# Editing a minibinder against a fish ARVCF homolog

The target is the Armadillo repeat protein deleted in velo-cardio-facial syndrome (ARVCF) homolog from Actinopteri, possibly a single domain: MVMLGSSQWSNYIRATVRKEKGLPILVELLRSDSDKVVRAVSIALRNLSIDRRNKDLIGSYAMRDLVSNLPSGQQRPAKNLEEDTVVAILNTIHEIVTDSSENARSLAQAQAIEKLVAINRTSQSARETKAASHVLQTVWSYKELRNALTKDGWNKSHFQPTATVTPKATKNGKPGYDDTPSP

The starting design was a 68-residue minibinder: EELLFNLDKNSKAFRQVKKKLKRLLKVRRASKGTPISPETKKRLEKLAEDALQKLAKLIDDDDDDDDD

The predicted pose of the binder on its target:
């Protein structure tokens, strides 16, 4: 095969890592208690998942470990990862689910939607909320997943960027003629 | 011929990353039933970081710079 550009070389390297059993090594490193190791291996997994075969394998074998590193909202995490690391994990998850509704389904099955929604709504880091909302938007873009997500109690608003507006006090929810304020 | 040189150069670069990853795995397996010193643990983590950075750079530089 004649190599015509950098993408062919990159795909050769990505395939070689898979063929030399590099992916299990990387997945195991997600369980490191070093923030820097988890960050570096998440970035490596993101780059490797550009290859379709790797994307499928990483989605199948690494998703649970990627999600387990995310903050759990109201639970106290035993592992406090730095913002850069949480963002790296979210961007890696985003690459894994991009162009793969099957990996997006696996993400939901790993109980990630609750964590992603919590990050999107409650994180004090704009970088984390932006990265989490990108994952959520991508998951919702798969029309074949919407019925299952709706049956699990999720709706479209859970998958959108969240404003920091405090919810109104309860009332009977009478929609007015509109909520648009006059200029 | 230039394409053959580039293929060989990238193969050598990846073999260096692979050797580092295999060495890391071998050391970790050898210590699996035995506590390792904190100093050895930090050295293994540094080696992992360096190997992972080289892997990412090998992939990204080939994607980014091939066409100028």
């Amino acid at each position: 095969m004649v190599m015509l550009g950098s993408s062919q070389w990159s795909n050769y390297i990505r395939a070689t890592v898979r063929k030399e059993k590099g992916l299990p090594i990387l997945v195991e490193l997600l369980r490191s208690d070093s923030d820097k190791v988890v960050r570096a291996v998440s970035i490596a997994l993101r780059n490797l998942s550009i290859d379709r075969r790797n994307k499928d394998l990483i989605g199948s074998y690494a998703m649970r470990d990627l999600v387990s590193n995310l903050p759990s909202g109201q639970q106290r995490p035993a592992k406090n990862l730095e913002e850069d690391t949480v963002v790296a994990i979210l961007n890696t998850i985003h690459e894994i689910v991009t162009d793969s509704s099957e990996n997006a389904r696996s993400l939901a099955q790993a109980q990630a939607i609750e964590k992603l929604v919590a990050i999107n709504r409650t994180s004090q880091s704009a970088r984390e909320t932006k990265a989490a909302s990108h994952v959520l938007q991508t998951v919702w873009s798969y029309k074949e997943l919407r019925n299952a997500l709706t049956k699990d109690g999720w709706n479209k608003s859970h998958f959108q960027p969240t404003a920091t507006v405090t919810p109104k006090a309860t009332k009977n929810g009478k929609p007015g003629y509109d909520d648009t304020p006059s200029p | 011929e230039e394409l053959l040189f580039n293929l060989d150069k990238n193969s050598k670069a990846f073999r260096q990353v692979k050797k580092k990853l295999k060495r890391l795995l071998k050391v970790r397996r050898a210590s699996k039933g035995t506590p390792i010193s904190p100093e050895t643990k930090k050295r293994l983590e540094k080696l992992a970081e360096d190997a992972l950075q080289k892997l990412a750079k090998l992939i990204d530089d080939d994607d980014d710079d091939d066409d100028d």

The binder laid two helices against a mostly helical site. The target offered nonpolar side chains there, including W9, I13, V17, I25, V37 and L48, alongside charged E20, E28, D33 and K36. All structures and outcomes here were computed, and none was tested experimentally. Each round edited the best design so far, the incumbent, and was compared with it.

## Round 1: A56H/L58D

In the binder's second helix, A56 had no steady contact, while L58 rested on the target's I13. The replacements were predicted to diminish binding. No reliable pose emerged, perhaps because aspartate put a charge against a nonpolar surface, although histidine's bulk could also have mattered.

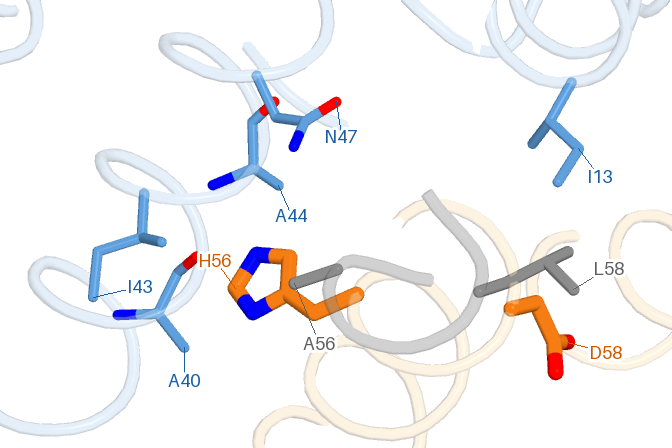
A56H/L58D near the target's I13, A40, A44 and N47, with old side chains gray, new ones orange and target residues blue. These views use one predicted model apiece and draw its polar contacts as dashes; the discussion ignores those that don't recur across predictions.

## Round 2: E45R/I59K

Further along the same face, binder E45 touched the target's S34 and V37. Binder I59 lay against the target's I13, N47 and L48, with a backbone hydrogen bond to S10. This pair was predicted to be damaging. The binder could not be placed confidently, and lysine may have suited the largely nonpolar pocket poorly.

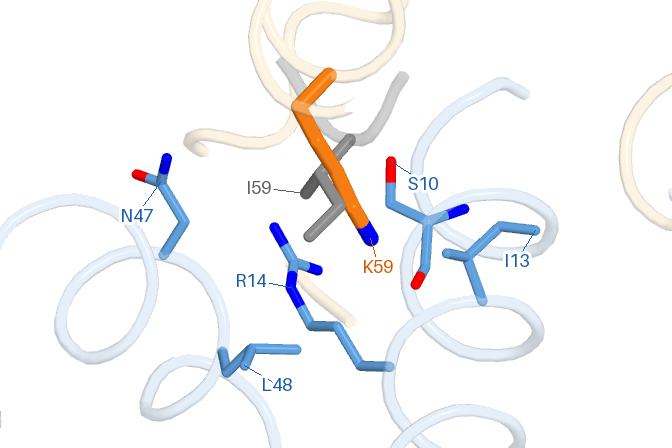
I59K laid onto the earlier pose, among the target's S10, I13, R14, N47 and L48.

## Round 3: D62Y

D62, in the binder's acidic tail, touched the target's S6. Tyrosine was predicted to be tolerated, without displacing the incumbent. It found no steady partner, suggesting that the original contact contributed little.

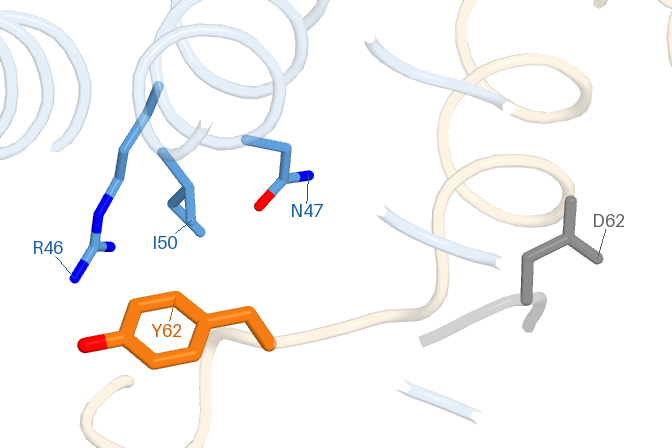
D62Y, with the old binder laid onto the new pose, near the target's R46, N47 and I50.

## Round 4: N6Y/I59E

Binder N6, in a loop before the first helix, lay on the target's W9, and I59 occupied its pocket by the target's I13 and L48. Predicted binding diminished, and the pose became uncertain. Burying either charge at position 59 could be costly, though neither was tested alone.

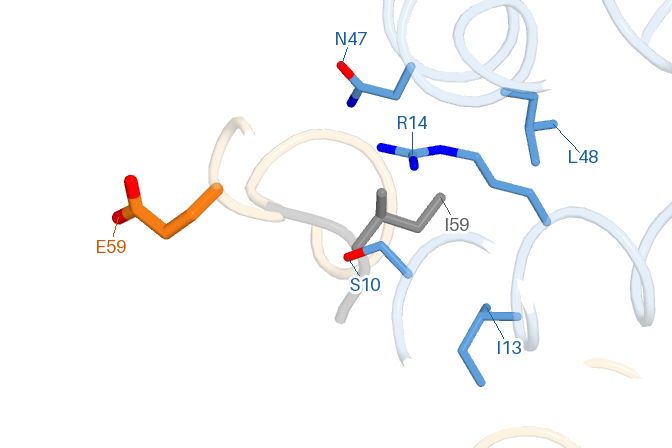
I59E laid onto the earlier pose, among the target's S10, I13, R14, N47 and L48.

## Round 5: L7P/D62Q

L7, at the start of the binder's first helix, contacted the target's W9, while binder D62 touched the target's S6. Together the replacements were predicted to boost binding, and the variant became the incumbent.

The pose shifted. P7 had no steady contact and Q62 still touched the target's S6, but binder F5 now met the target's W9 and Y12, and binder N10 reached I13. Proline restricts the backbone and may have repositioned the preceding segment, but its effect cannot be separated from glutamine's.

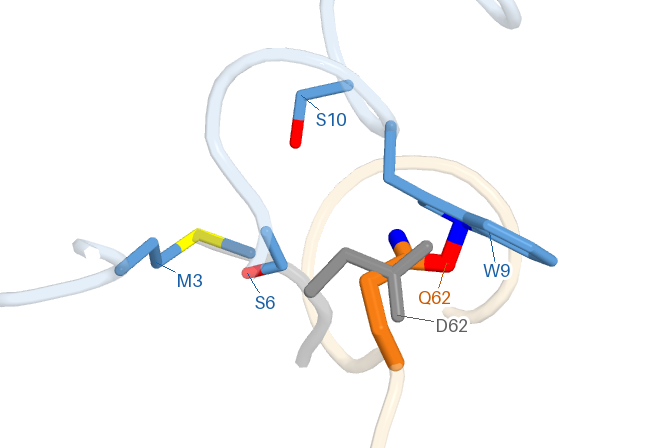
D62Q beside the target's M3, S6, W9 and S10.

## Round 6: F14W

F14, in the binder's first helix, sat against the target's V17, E20 and G22. Predicted binding was essentially unchanged, so phenylalanine stayed. Tryptophan kept those neighbors and hydrogen-bonded to the target's E20, while binder K18 lost its salt bridge to that residue. The gain and loss may have offset each other.

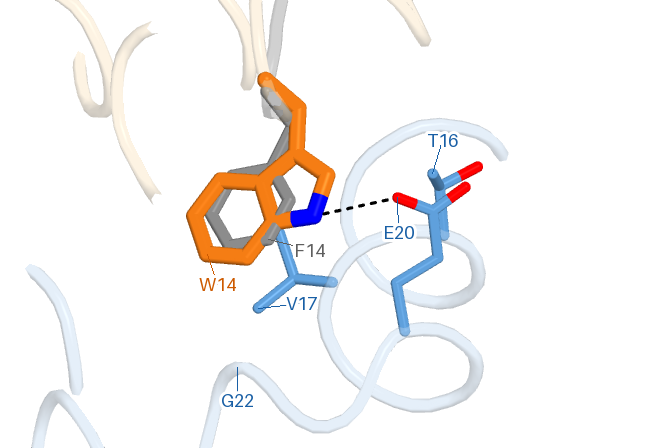
F14W against the target's T16, V17, E20 and G22.

## Round 7: L55F/I59V

Binder L55 touched the target's L26, and binder I59 contacted the target's S10, I13, R14 and L48. The pair was predicted to be damaging. No dependable pose was found even though both side chains remained hydrophobic, so shape probably mattered: phenylalanine might have crowded its site, or valine underfilled its own.

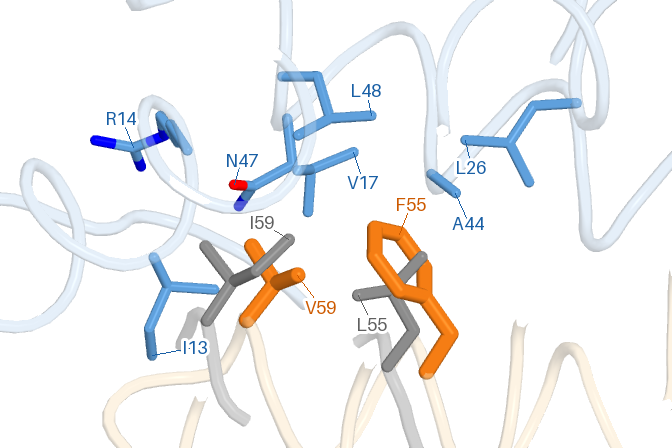
L55F/I59V near the target's I13, R14, V17, L26 and L48.

## Round 8: L21V/E49D

L21, in the binder's first helix, met the target's I25 and L29, while E49, in the second, lay against the target's K36. These replacements were predicted to diminish binding sharply. The complex had no confident arrangement. Both new residues are shorter and less inclined to form helices, which may have weakened packing or the fold.

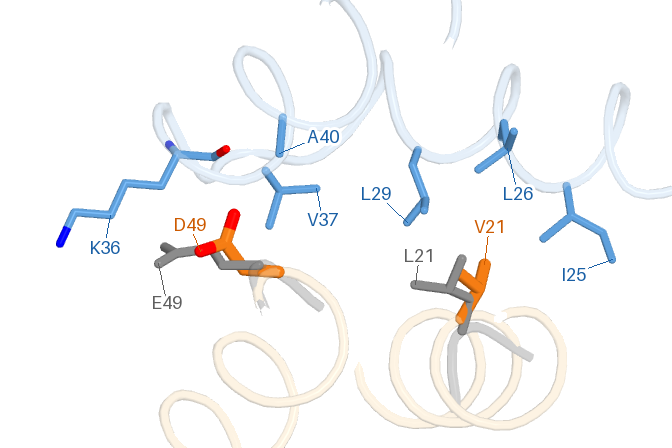
L21V/E49D near the target's I25, L26, L29 and K36.

## Round 9: L55S/L58I

Binder L55 covered the target's L26, and binder L58 touched the target's I13 and made a backbone hydrogen bond to W9. The prediction was for severe damage, with no trustworthy pose. Serine removed most of a nonpolar side chain and isoleucine added branching beside the backbone; either could have disturbed a close fit.

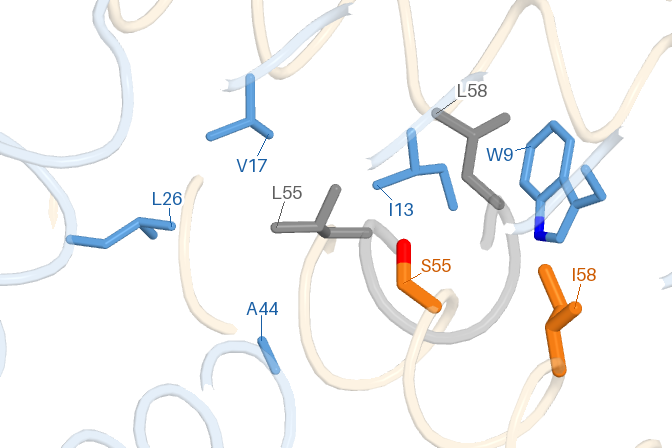
L55S/L58I near the target's W9, I13, V17 and L26.

## Round 10: K22W/Q62E

K22, in the binder's first helix, leaned on the target's I25, and binder Q62 touched the target's S6. Both changes together were predicted to be tolerated, but were not carried forward. W22 still met the target's I25, while E62 had no steady partner. The tail's contact again seemed dispensable.

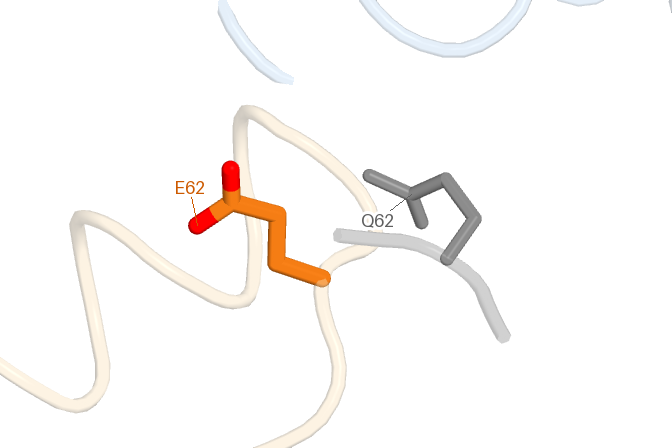
Q62E, with the old binder laid onto the new pose and no target residue close enough to draw.

## Round 11: D61G

D61, just beyond the binder's second helix, had no steady target contact. Glycine was predicted to be strongly advantageous, and this variant took over as incumbent.

G61 only grazed the target's W9. Elsewhere, binder L4 and N6 gained contact with the target's M1, and binder F5 with I13, while the binder's K18 lost its salt bridge to the target's E20 and I59 lost touch with R14. The benefit was probably indirect: glycine removes a charge and permits backbone angles useful for ending a helix.

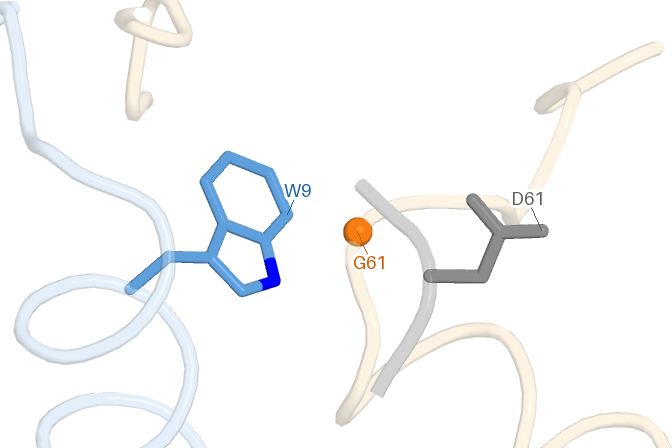
D61G beside the target's W9, with the old binder laid onto the new pose.

## Round 12: N10A/L25K

In the binder's first helix, N10 touched the target's W9 and I13, and L25 spanned the target's I25, E28 and L29. A steep fall in binding was predicted.

A10 touched the target's Y12 instead, and K25 merely brushed E28. Binder L3 also lost its backbone pairing with the target's L4. Reduced packing at either edited position could explain the decline.

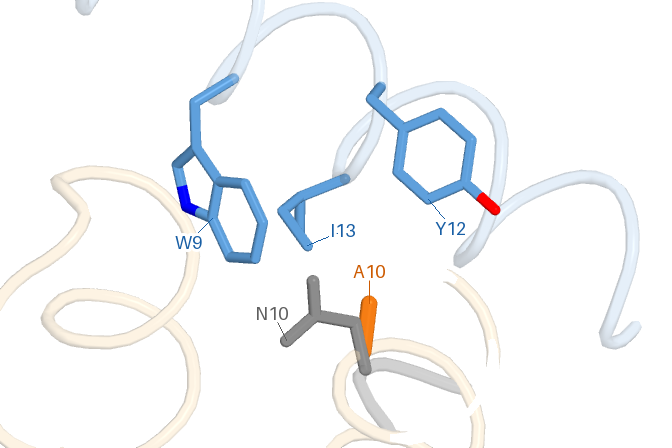
N10A near the target's W9, Y12 and I13.

## Round 13: R28Y/E49Y

R28, late in the binder's first helix, lay along the target's R31 and hydrogen-bonded to its backbone. Binder E49 touched the target's K36. The two tyrosines were predicted to be highly damaging.

Y28 scarcely reached the target's R31, although Y49 contacted both K36 and A40. Binder L3 again lost its backbone pairing. The added aromatic contact apparently could not compensate for the lost hydrogen bonds or the removal of a negative charge near the target's K36.

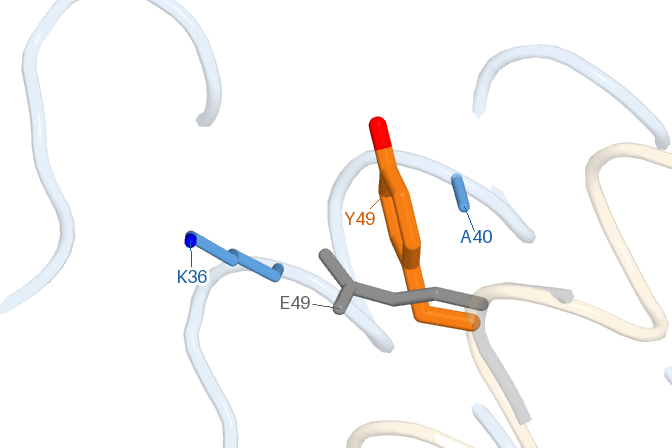
E49Y beside the target's K36 and A40.

## Round 14: R29M/L52A

Binder R29, in the first helix, formed a salt bridge with the target's E28, and binder L52, in the second, sat on the target's A40 and V41. The replacements were predicted to diminish binding.

M29 made no steady contact, while A52 kept both neighbors. The pose shifted and binder L3 came unpaired. The missing salt bridge, alanine's smaller surface, or both may have been responsible.

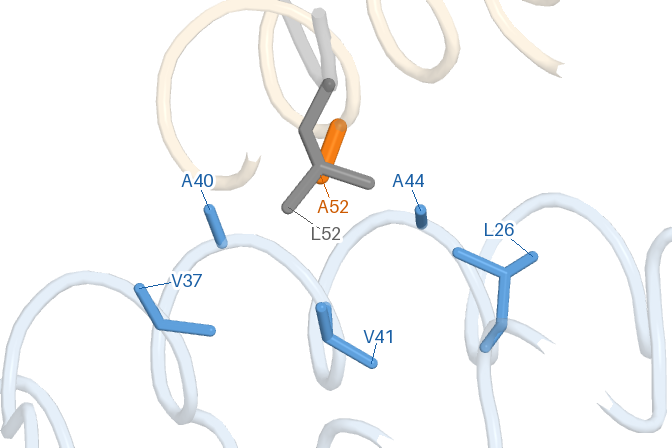
L52A among the target's L26, V37, A40, V41 and A44.

## Round 15: V17I

V17, in the binder's first helix, made no steady contact with the target. Isoleucine was predicted to be neutral, and the incumbent stood. It made no steady contact either, consistent with a conservative change outside the interface.

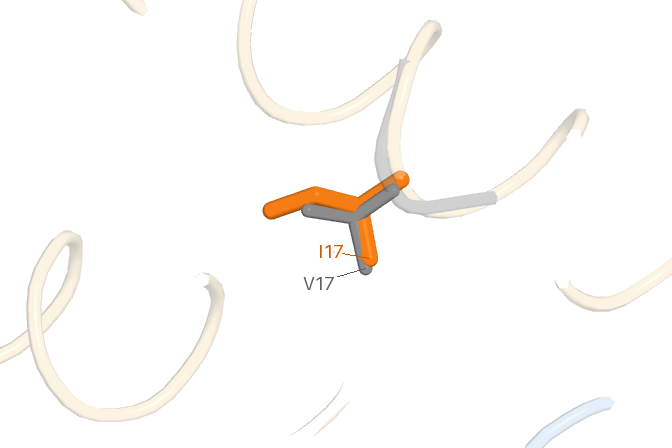
V17I, with no target residue close enough to draw.

## Round 16: K41E

K41, in the binder's second helix, only skimmed the target's D33. Reversing its charge was predicted to be tolerated, and lysine was retained. E41 had no steady partner, suggesting that this peripheral contact mattered little.

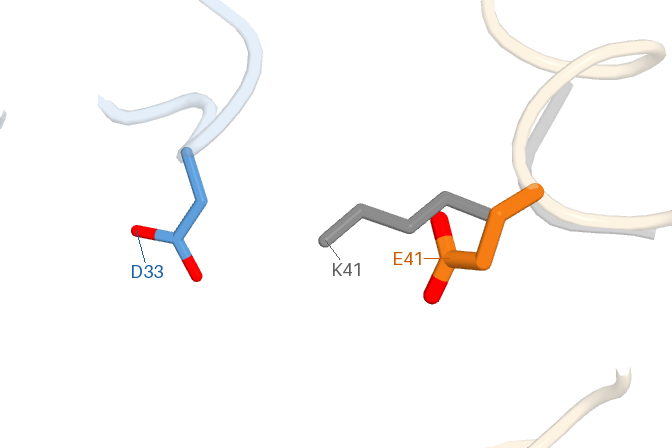
K41E near the target's D33.

## Round 17: R15Q/E45H

R15, in the binder's first helix, formed a salt bridge with the target's E20. Binder E45 hydrogen-bonded to the target's S34 and touched V37. Binding was predicted to diminish.

Q15 lost contact, while H45 stayed against the target's S34 and V37 but hydrogen-bonded to D33 instead. The pose moved and binder L3 lost its pairing. The broken salt bridge is a plausible cause, though histidine may have contributed.

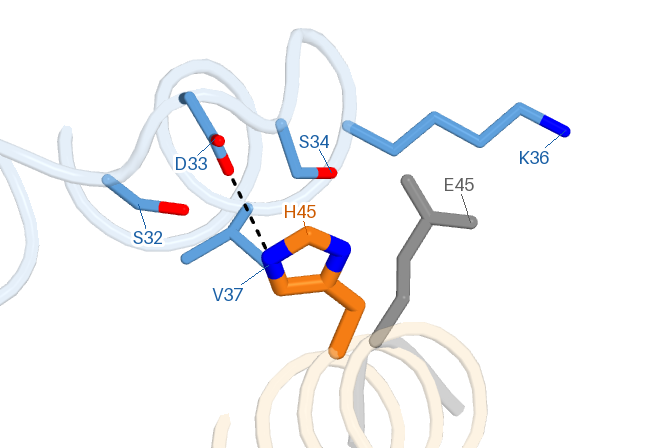
E45H near the target's D33, S34, K36 and V37.

## Round 18: L3M

Binder L3, in a short strand, paired backbone to backbone with the target's L4 and touched W9. Methionine made no appreciable difference to predicted binding and was not kept. It preserved both interactions and added the target's S6, while binder L55 lost contact with the target's L26. Backbone pairing can plausibly accommodate either side chain.

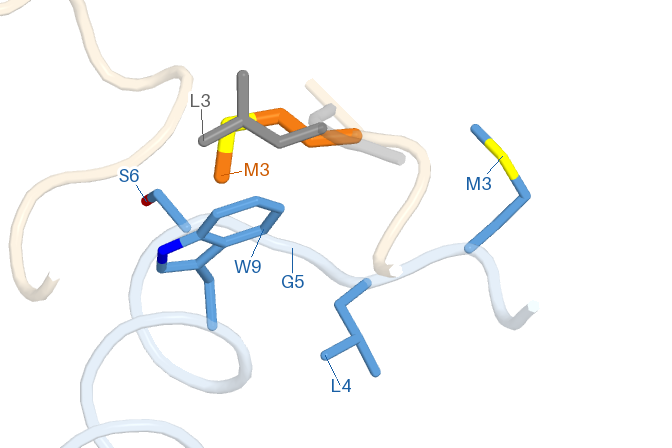
L3M beside the target's M3, L4, S6 and W9.

## The final design

The best design, from round 11, carried L7P/D61G/D62Q: EELLFNPDKNSKAFRQVKKKLKRLLKVRRASKGTPISPETKKRLEKLAEDALQKLAKLIDGQDDDDDD

It had a confidently modelled interface and was predicted to bind far better than the start.

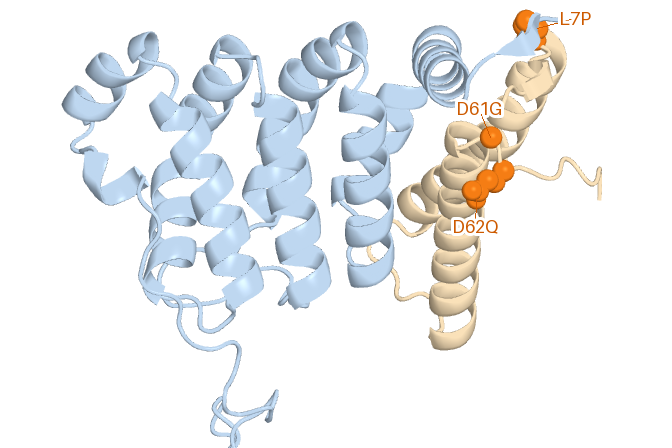
The final complex, with the target pale blue, the binder pale orange and side chains that differ from the start as orange spheres.

## What this target wants from a binder

The predictions favor a short binder strand, L3 to F5, paired with the target's V2 and L4, with F5 covering the target's W9, Y12 and I13. They also favor an aromatic at binder position 14 and well-fitted aliphatic side chains along the helices: L21 and L25 by the target's L29, L52 on A40 and V41, L55 on L26, and L58 and I59 around I13.

Around that core, the favored design kept binder N10 by the target's W9, R15 and R29 opposite E20 and E28, R28 against R31, E45 at S34, and E49 beside K36. Glycine at binder position 61 was the only isolated improvement, while P7 and Q62 were favored as a pair.

The predictions argue against charging or reshaping the hydrophobic core and against removing the arginine salt bridges. Those warnings all came from paired replacements, so individual blame remains uncertain. Binder positions 3, 14, 17, 22, 41 and 62 appeared tolerant of the alternatives tried.